Researcher: The target is a putative snRNP Sm-like protein from Archaea, and the site lies mainly on its strands and adjoining loops.

The target sequence is: MMDTQRPLDALGKSINTNVTVYLKDGKLVKGRLKAYDLHMNVALENAKIESDEEKEFPMLVVRGDNVLYVSL

The starting minibinder, 75 residues long, is: SAAEQQEAADFHIAVVERLKENGEIDQLLGGTIIIEMIAALQGIEDPEELRRLAREAARRILRKHGLSLPPEFDQ

Structure prediction before any mutation:
């Protein structure tokens, strides 16, 4: 019953699509979802942090413990 | 530097995609492996080291999971 696989199924269907990752500190990261694991760590290609200062990353790993939710 | 990091990440992603196409791993294991490979290159600034270590990390991490680098990536 305490199964995390249902959110992971949605992530699996969204591989290679652009997603928005909402961080617990209020920042947003947009990028193309290239990888995820069972801890909700995600790798985003061409990632852009859209908070107070825009930054771009060719590949950014966002740690799962910082993720509030992912908009697919 | 950013270009070399993208190239290394693209290499790791391509390796995992090939293994998924071959039916050797599934989506979740593929994601775990990609994350491990990209993390293994943190702090590497030398372009020559980055290219070499990308291949070495791929071999080491794949072997940890009972896998091997597909022949087209192993030079």
């Amino acid at each position: 019953m305490m199964d995390t696989q249902r959110p992971l199924d949605a992530l699996g269907k969204s591989i290679n699509t652009n997603v928005t990752v909402y961080l617990k500190d209020g920042k947003l990261v947009k990028g193309r979802l290239k990888a995820y694991d069972l801890h909700m760590n995600v790798a985003l290609e061409n990632a852009k942090i859209e908070s107070d200062e825009e930054k771009e990353f060719p590949m950014l790993v966002v740690r799962g413990d910082n993720v509030l939710y992912v908009s697919l | 530097s950013a270009a070399e990091q993208q190239e290394a990440a693209d290499f790791h992603i391509a390796v995992v995609e090939r293994l998924k196409e071959n039916g050797e791993i599934d989506q979740l294991l593929g994601g775990t492996i990609i994350i491990e490979m990209i993390a293994a290159l943190q702090g590497i600034e030398d372009p020559e080291e980055l290219r070499r270590l990308a291949r070495e990390a791929a071999r080491r991490i794949l072997r940890k999971h009972g896998l091997s680098l597909p022949p087209e990536f192993d030079q």

How do they meet?

Modeller: Binder helix 2 lies against the target, with I35 on target A35, N41, V42 and A43. Helix 1 reaches target K34, E45 and M59. All structures and binding effects here are computed, and none has been tested experimentally.

Researcher: Take that design as the current lead. How does a binder with A9K+L28M compare?

Modeller: It is predicted to bind more weakly. In the lead, A9 rests on target M59, and L28 on target Y36, D37 and L38. The variant cannot be placed reliably, so neither longer side chain can be singled out.

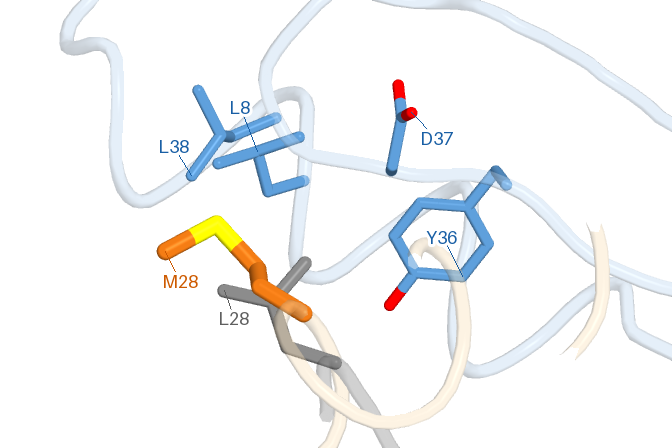
L28M near target Y36, D37 and L38, with the old side chain gray, the new one orange and target residues blue. In every panel, a dashed line is a polar contact in that particular model; the text counts only contacts that most of the models share.

Researcher: Imagine the lead with Q27P+I38F. How would its affinity compare?

Modeller: Predicted affinity is comparable, so the lead stays. Proline gives up Q27's contact with target Y36, while F38 keeps target M59 and V61 and adds A43. Binder Q5 and L41 also reach target M59, but binder L28 leaves target D37. Gains and losses may cancel.

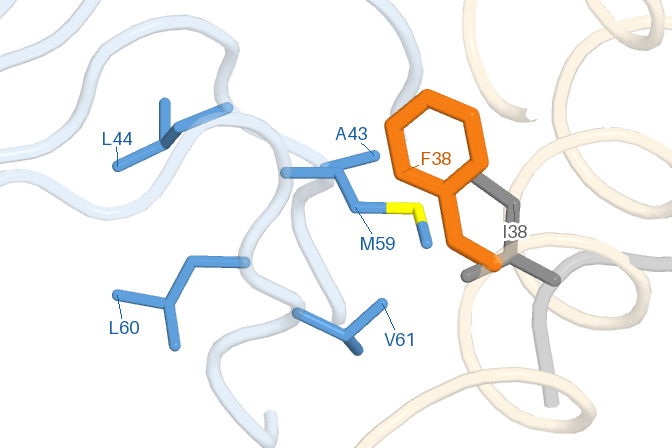
I38F beside target A43, M59 and V61.

Researcher: Is G31V likely to gain or lose affinity?

Modeller: It is predicted to lose affinity. Binder G31 only grazes target A35, Y36 and D37, and with valine the binding arrangement becomes uncertain. Helix 2 probably passes too close to the target here to fit a branched side chain.

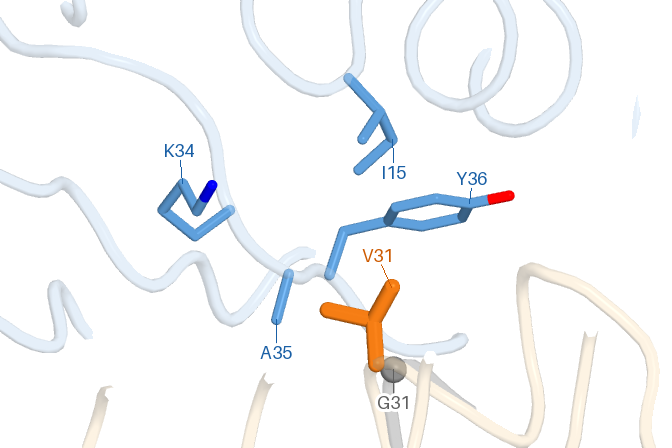
G31V overlaid on the earlier design's pose, near target K34, A35 and Y36.

Researcher: Is A9S+Q27K favourable or unfavourable?

Modeller: Unfavourable, by prediction. Serine brings a hydroxyl where A9 meets greasy target M59, and lysine brings a charge where Q27 meets target Y36. Either could be costly, and no dependable complex shows their new contacts.

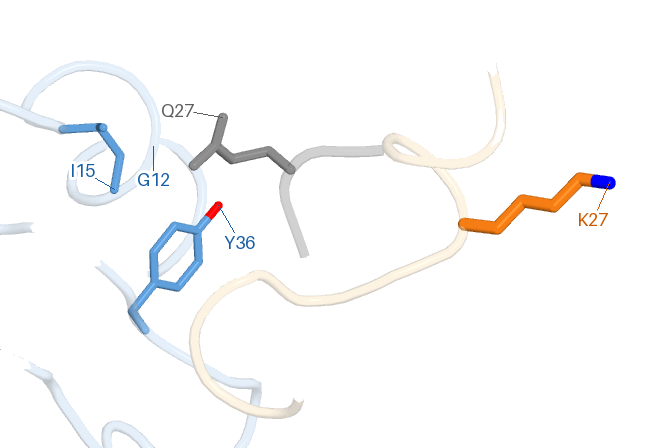
Q27K overlaid on the earlier design's pose, near target G12, I15 and Y36.

Researcher: What is the expected effect of Q27P+L28Q?

Modeller: Essentially none is expected, and the lead is kept. Binder position 27 lets go of target Y36, and Q28 retains only target L38 from leucine's contacts. Meanwhile binder Q42 gains a hydrogen bond to the backbone of target V61, which may compensate.

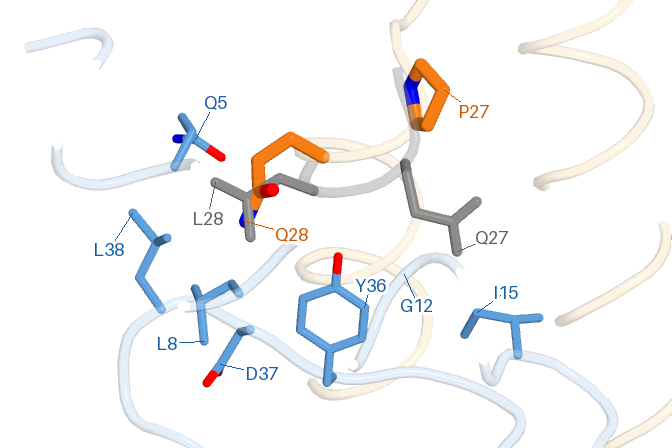
Q27P+L28Q beside target Y36, D37 and L38.

Researcher: Consider Q27V+G31Y. Does it raise, lower or preserve binding?

Modeller: It lowers predicted binding. Valine replaces the glutamine lying on target Y36, tyrosine puts a ring where glycine skims the target, and no clear placement emerges. Crowding at binder position 31 would fit G31V, though this step does not isolate it.

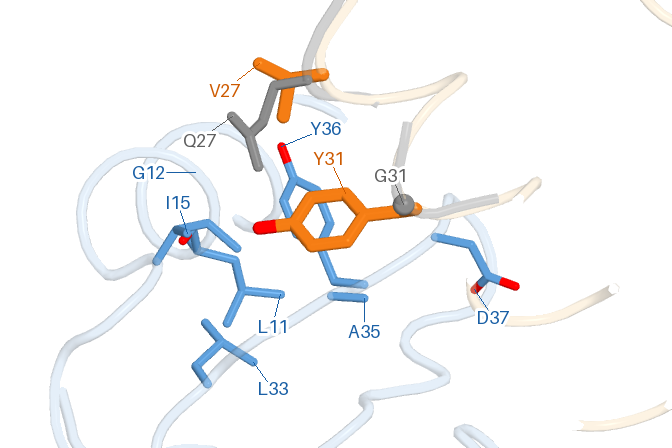
Q27V+G31Y overlaid on the earlier design's pose, near target A35, Y36 and D37.

Researcher: How does the D10L+T32R variant bind?

Modeller: About as the current lead does, in the prediction, so it is not adopted. Leucine removes a negative charge near target E45 but hardly reaches that residue. Arginine, like threonine before it, only brushes target Y36 and D37, forming no salt bridge.

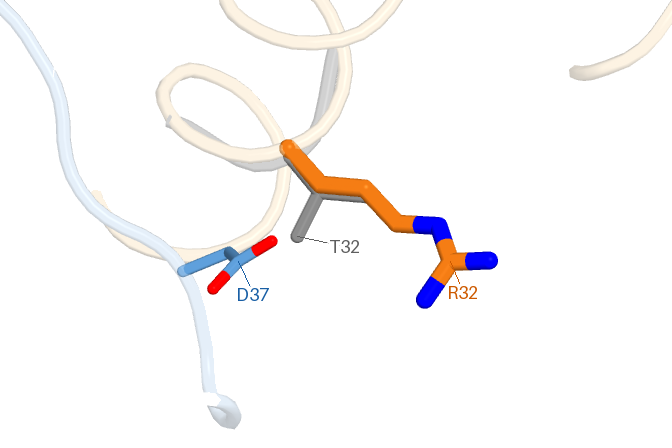
T32R beside target D37.

Researcher: Suppose the only difference is I61V. How would affinity compare?

Modeller: Modelled affinity is roughly unchanged, and the lead stands. On binder helix 3, neither isoleucine nor the smaller valine keeps contact with the target.

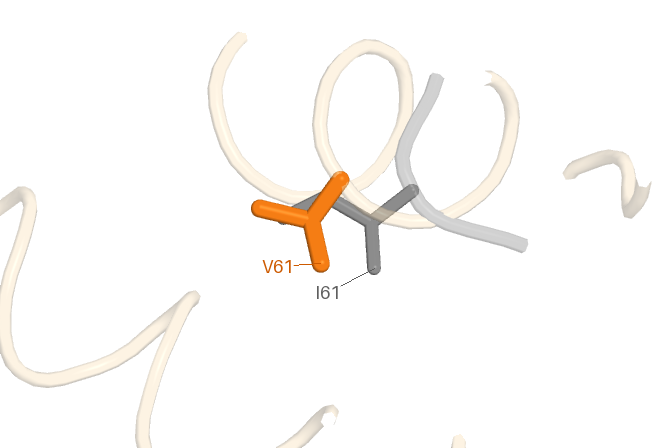
I61V, with no target residue near enough to draw.

Researcher: Would Q27K alone gain or lose affinity?

Modeller: It is expected to lose affinity. Binder Q27 lies on target Y36, whereas the lysine variant has no well-defined fit. A positive charge may suit this spot poorly, and this substitution could suffice to explain the A9S+Q27K result.

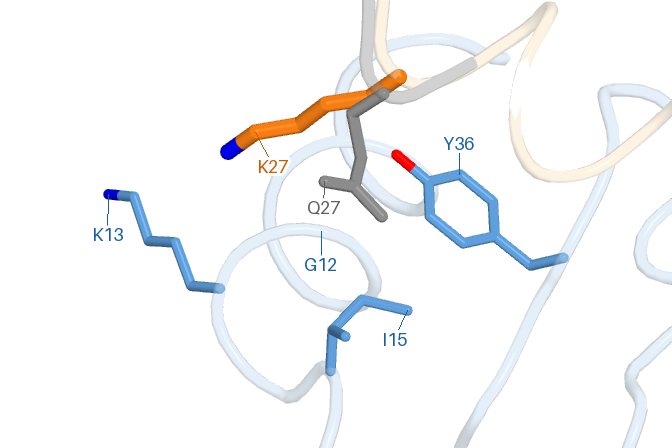
Q27K overlaid on the earlier design's pose, near target G12, K13, I15 and Y36.

Researcher: Is I35M+E56V favourable or unfavourable?

Modeller: It is computed to be unfavourable. Binder I35 nestles among target A35, N41, V42 and A43, while binder E56, on helix 3, has no lasting target contact. I suspect flexible methionine fills the patch less well, but the variant's placement is unreliable and the substitutions come together.

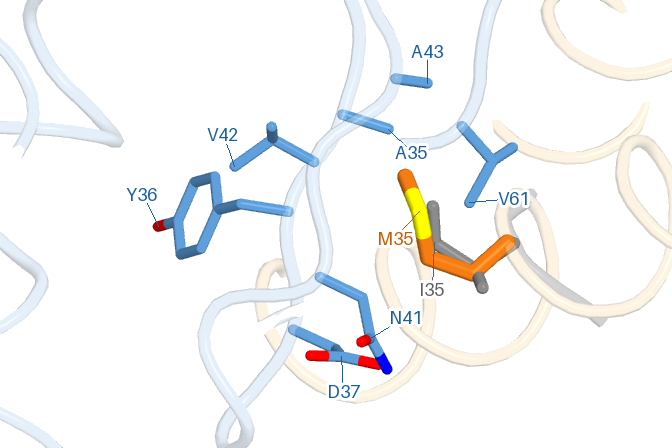
I35M among target A35, N41, V42 and A43.

Researcher: Briefly, what should Q6R+I38L do?

Modeller: It is expected to enhance binding, and becomes the current lead. On helix 1, Q6's hydrogen bond to target E45 gives way to one from R6 to target N46. Binder L38 keeps target M59 but drops V61. Arginine's reach and charge plausibly suit this acidic neighbourhood, though either substitution could supply the gain.

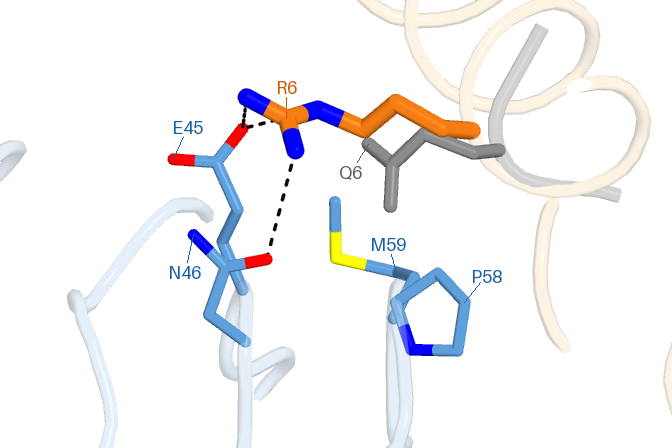
Q6R beside target E45, N46, P58 and M59.

Researcher: On that new lead, does L28V+I34F raise, lower or preserve binding?

Modeller: It lowers modelled binding. Valine shortens the side chain spanning target Y36, D37 and L38, while phenylalanine enlarges the one on target A35. Lost packing or crowding could follow, but the new contacts are unresolved.

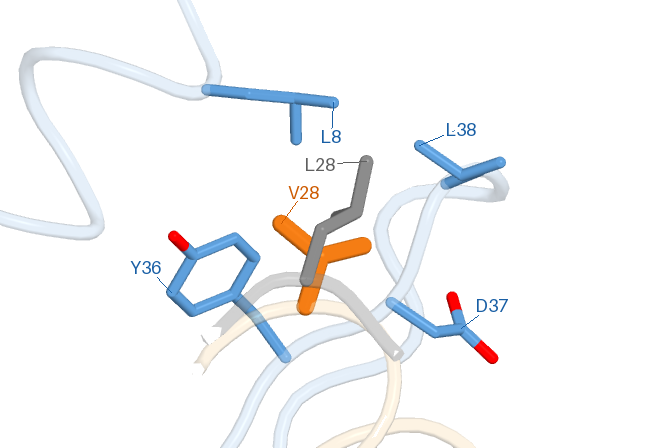
L28V near target Y36, D37 and L38.

Researcher: How does I13L+Q42M compare with the current lead?

Modeller: It is predicted to bind far more weakly. Binder I13 leans on target K34, and binder Q42, in a loop, lightly touches target L60 and V61. With no trustworthy complex for the variant, these modest contacts do not explain so large a loss.

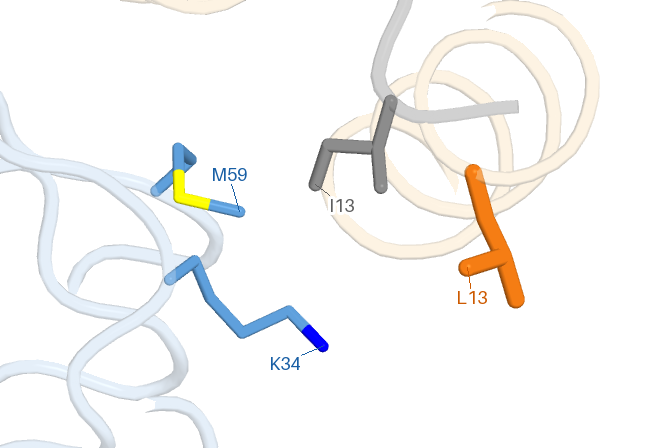
I13L overlaid on the earlier design's pose, near target K34 and M59.

Researcher: Imagine I34V+Q42F instead. What happens to affinity?

Modeller: Predicted affinity is much lower. Valine trims the side chain resting on target A35, and phenylalanine replaces a polar amide near target L60 and V61. Either might disturb the fit, which is left undetermined.

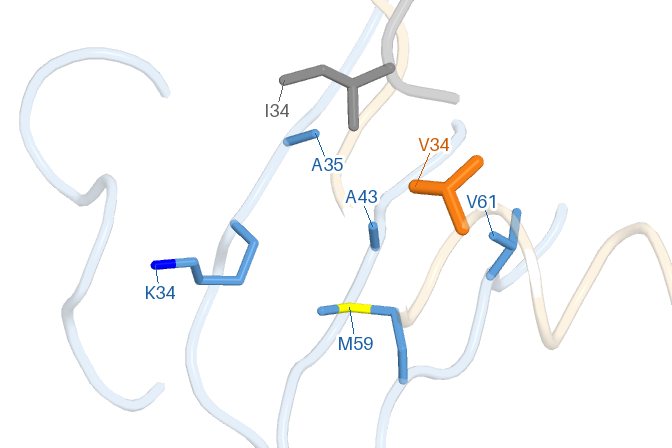
I34V overlaid on the earlier design's pose, near target K34, A35 and A43.

Researcher: Is I34E+Q42Y likely to gain or lose?

Modeller: It is expected to lose a great deal of affinity. Glutamate puts a charge where isoleucine covers nonpolar target A35, and again no convincing complex forms. This step and the previous two all replace binder Q42, suggesting that glutamine matters, although each carries another substitution.

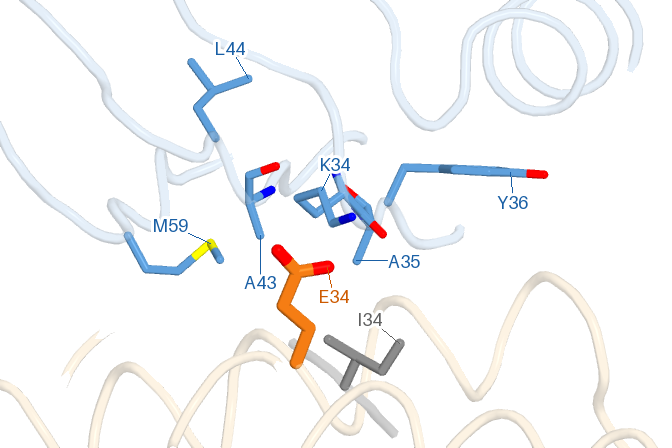
I34E overlaid on the earlier design's pose, near target K34, A35 and Y36.

Researcher: Is I33L favourable or unfavourable?

Modeller: Neither; it looks neutral in the prediction, and I33 stays. Although this position is on binder helix 2, neither side chain consistently engages the target.

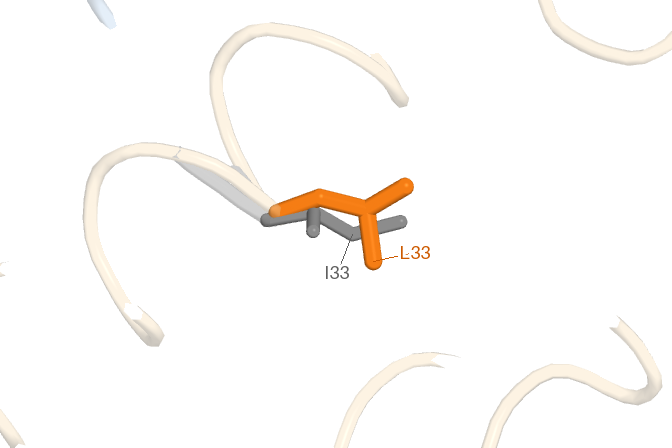
I33L, with no target residue within drawing range.

Researcher: What effect is expected from L28Q+A54P?

Modeller: It is expected to enhance binding greatly, and both substitutions enter the current lead. Binder Q28 keeps target L38 while releasing Y36 and D37, and position 54, on helix 3, stays out of the interface. Those contacts do not explain the gain. L28Q was neutral alongside Q27P in the earlier lead, so the proline at 54 or the changed background may matter.

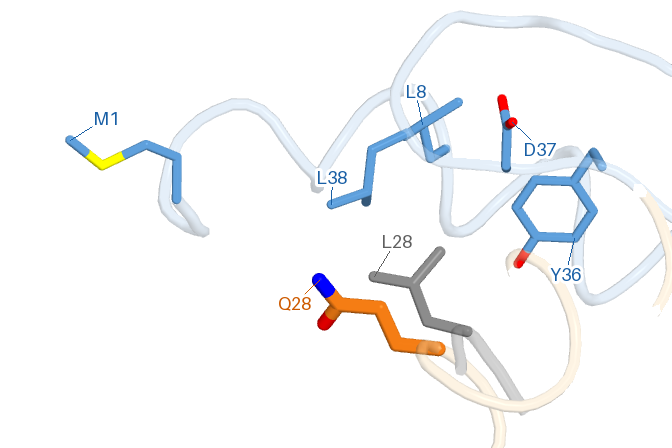
L28Q near target Y36, D37 and L38.

Researcher: Consider I35F+Q42I. Does it raise, lower or preserve binding?

Modeller: It sharply lowers predicted binding. In this lead, I35 contacts target A35, Y36, D37, N41, V42 and A43, while Q42 lies against target V61 and hydrogen-bonds to its backbone. Phenylalanine may overfill the patch, and isoleucine's side chain cannot make that bond. The variant's position is too uncertain to separate these effects.

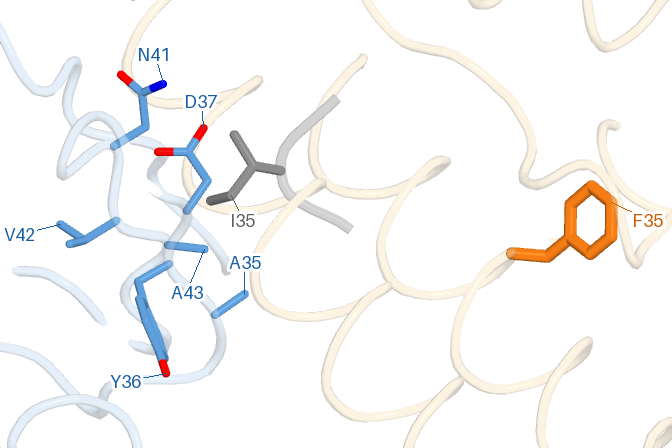
I35F overlaid on the earlier design's pose, among target A35, N41, V42 and A43.

Researcher: How does the A2N variant bind?

Modeller: It is predicted to bind more tightly, and becomes the current lead. At the start of helix 1, alanine scarcely reaches target P58, whereas asparagine settles against it. The larger side chain probably helps by covering more of the proline ring.

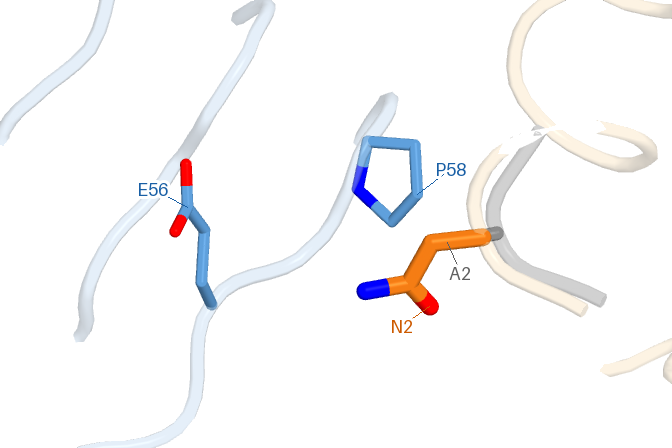
A2N beside target E56 and P58.

Researcher: Which design is best overall?

Modeller: The one carrying A2N+Q6R+L28Q+I38L+A54P, predicted to bind far better than the start, with a confidently modelled interface.

Its sequence is: SNAEQREAADFHIAVVERLKENGEIDQQLGGTIIIEMLAALQGIEDPEELRRLPREAARRILRKHGLSLPPEFDQ

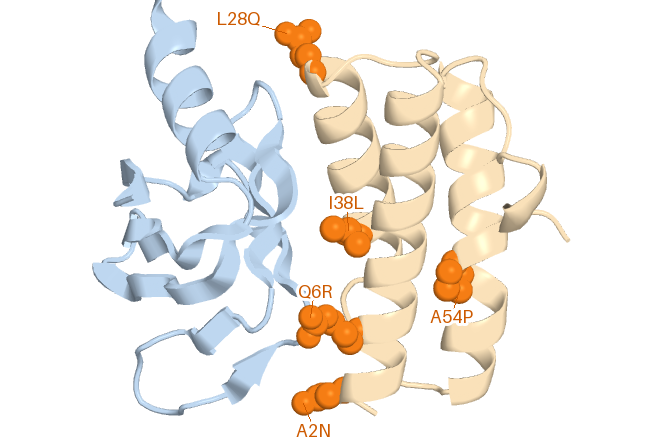
The whole final complex, target pale blue and binder pale orange, with side chains that differ from the start as orange spheres.

Researcher: What does this target want from a binder?

Modeller: The predictions favour an aliphatic centre on binder helix 2: I34 on target A35, I35 across the patch around target A35 and V42, and L38 on target M59, with glycine at binder position 31 apparently allowing a close approach. Glutamines flank it. Binder Q27 hydrogen-bonds to target Y36, Q28 rests on target L38, and Q42 bonds to the backbone of target V61.

On helix 1, they favour N2 against target P58 and R6, which in the final complex forms a salt bridge with target E45. Binder Q5, A9 and I13 add packing on target P58, M59 and K34, respectively. Binder P54 accompanies the largest gain, but its role is unclear.

They argue against bulk at binder position 31 and lysine at 27. Replacing binder I34, I35 or Q42 also looks risky, although that evidence comes entirely from paired substitutions.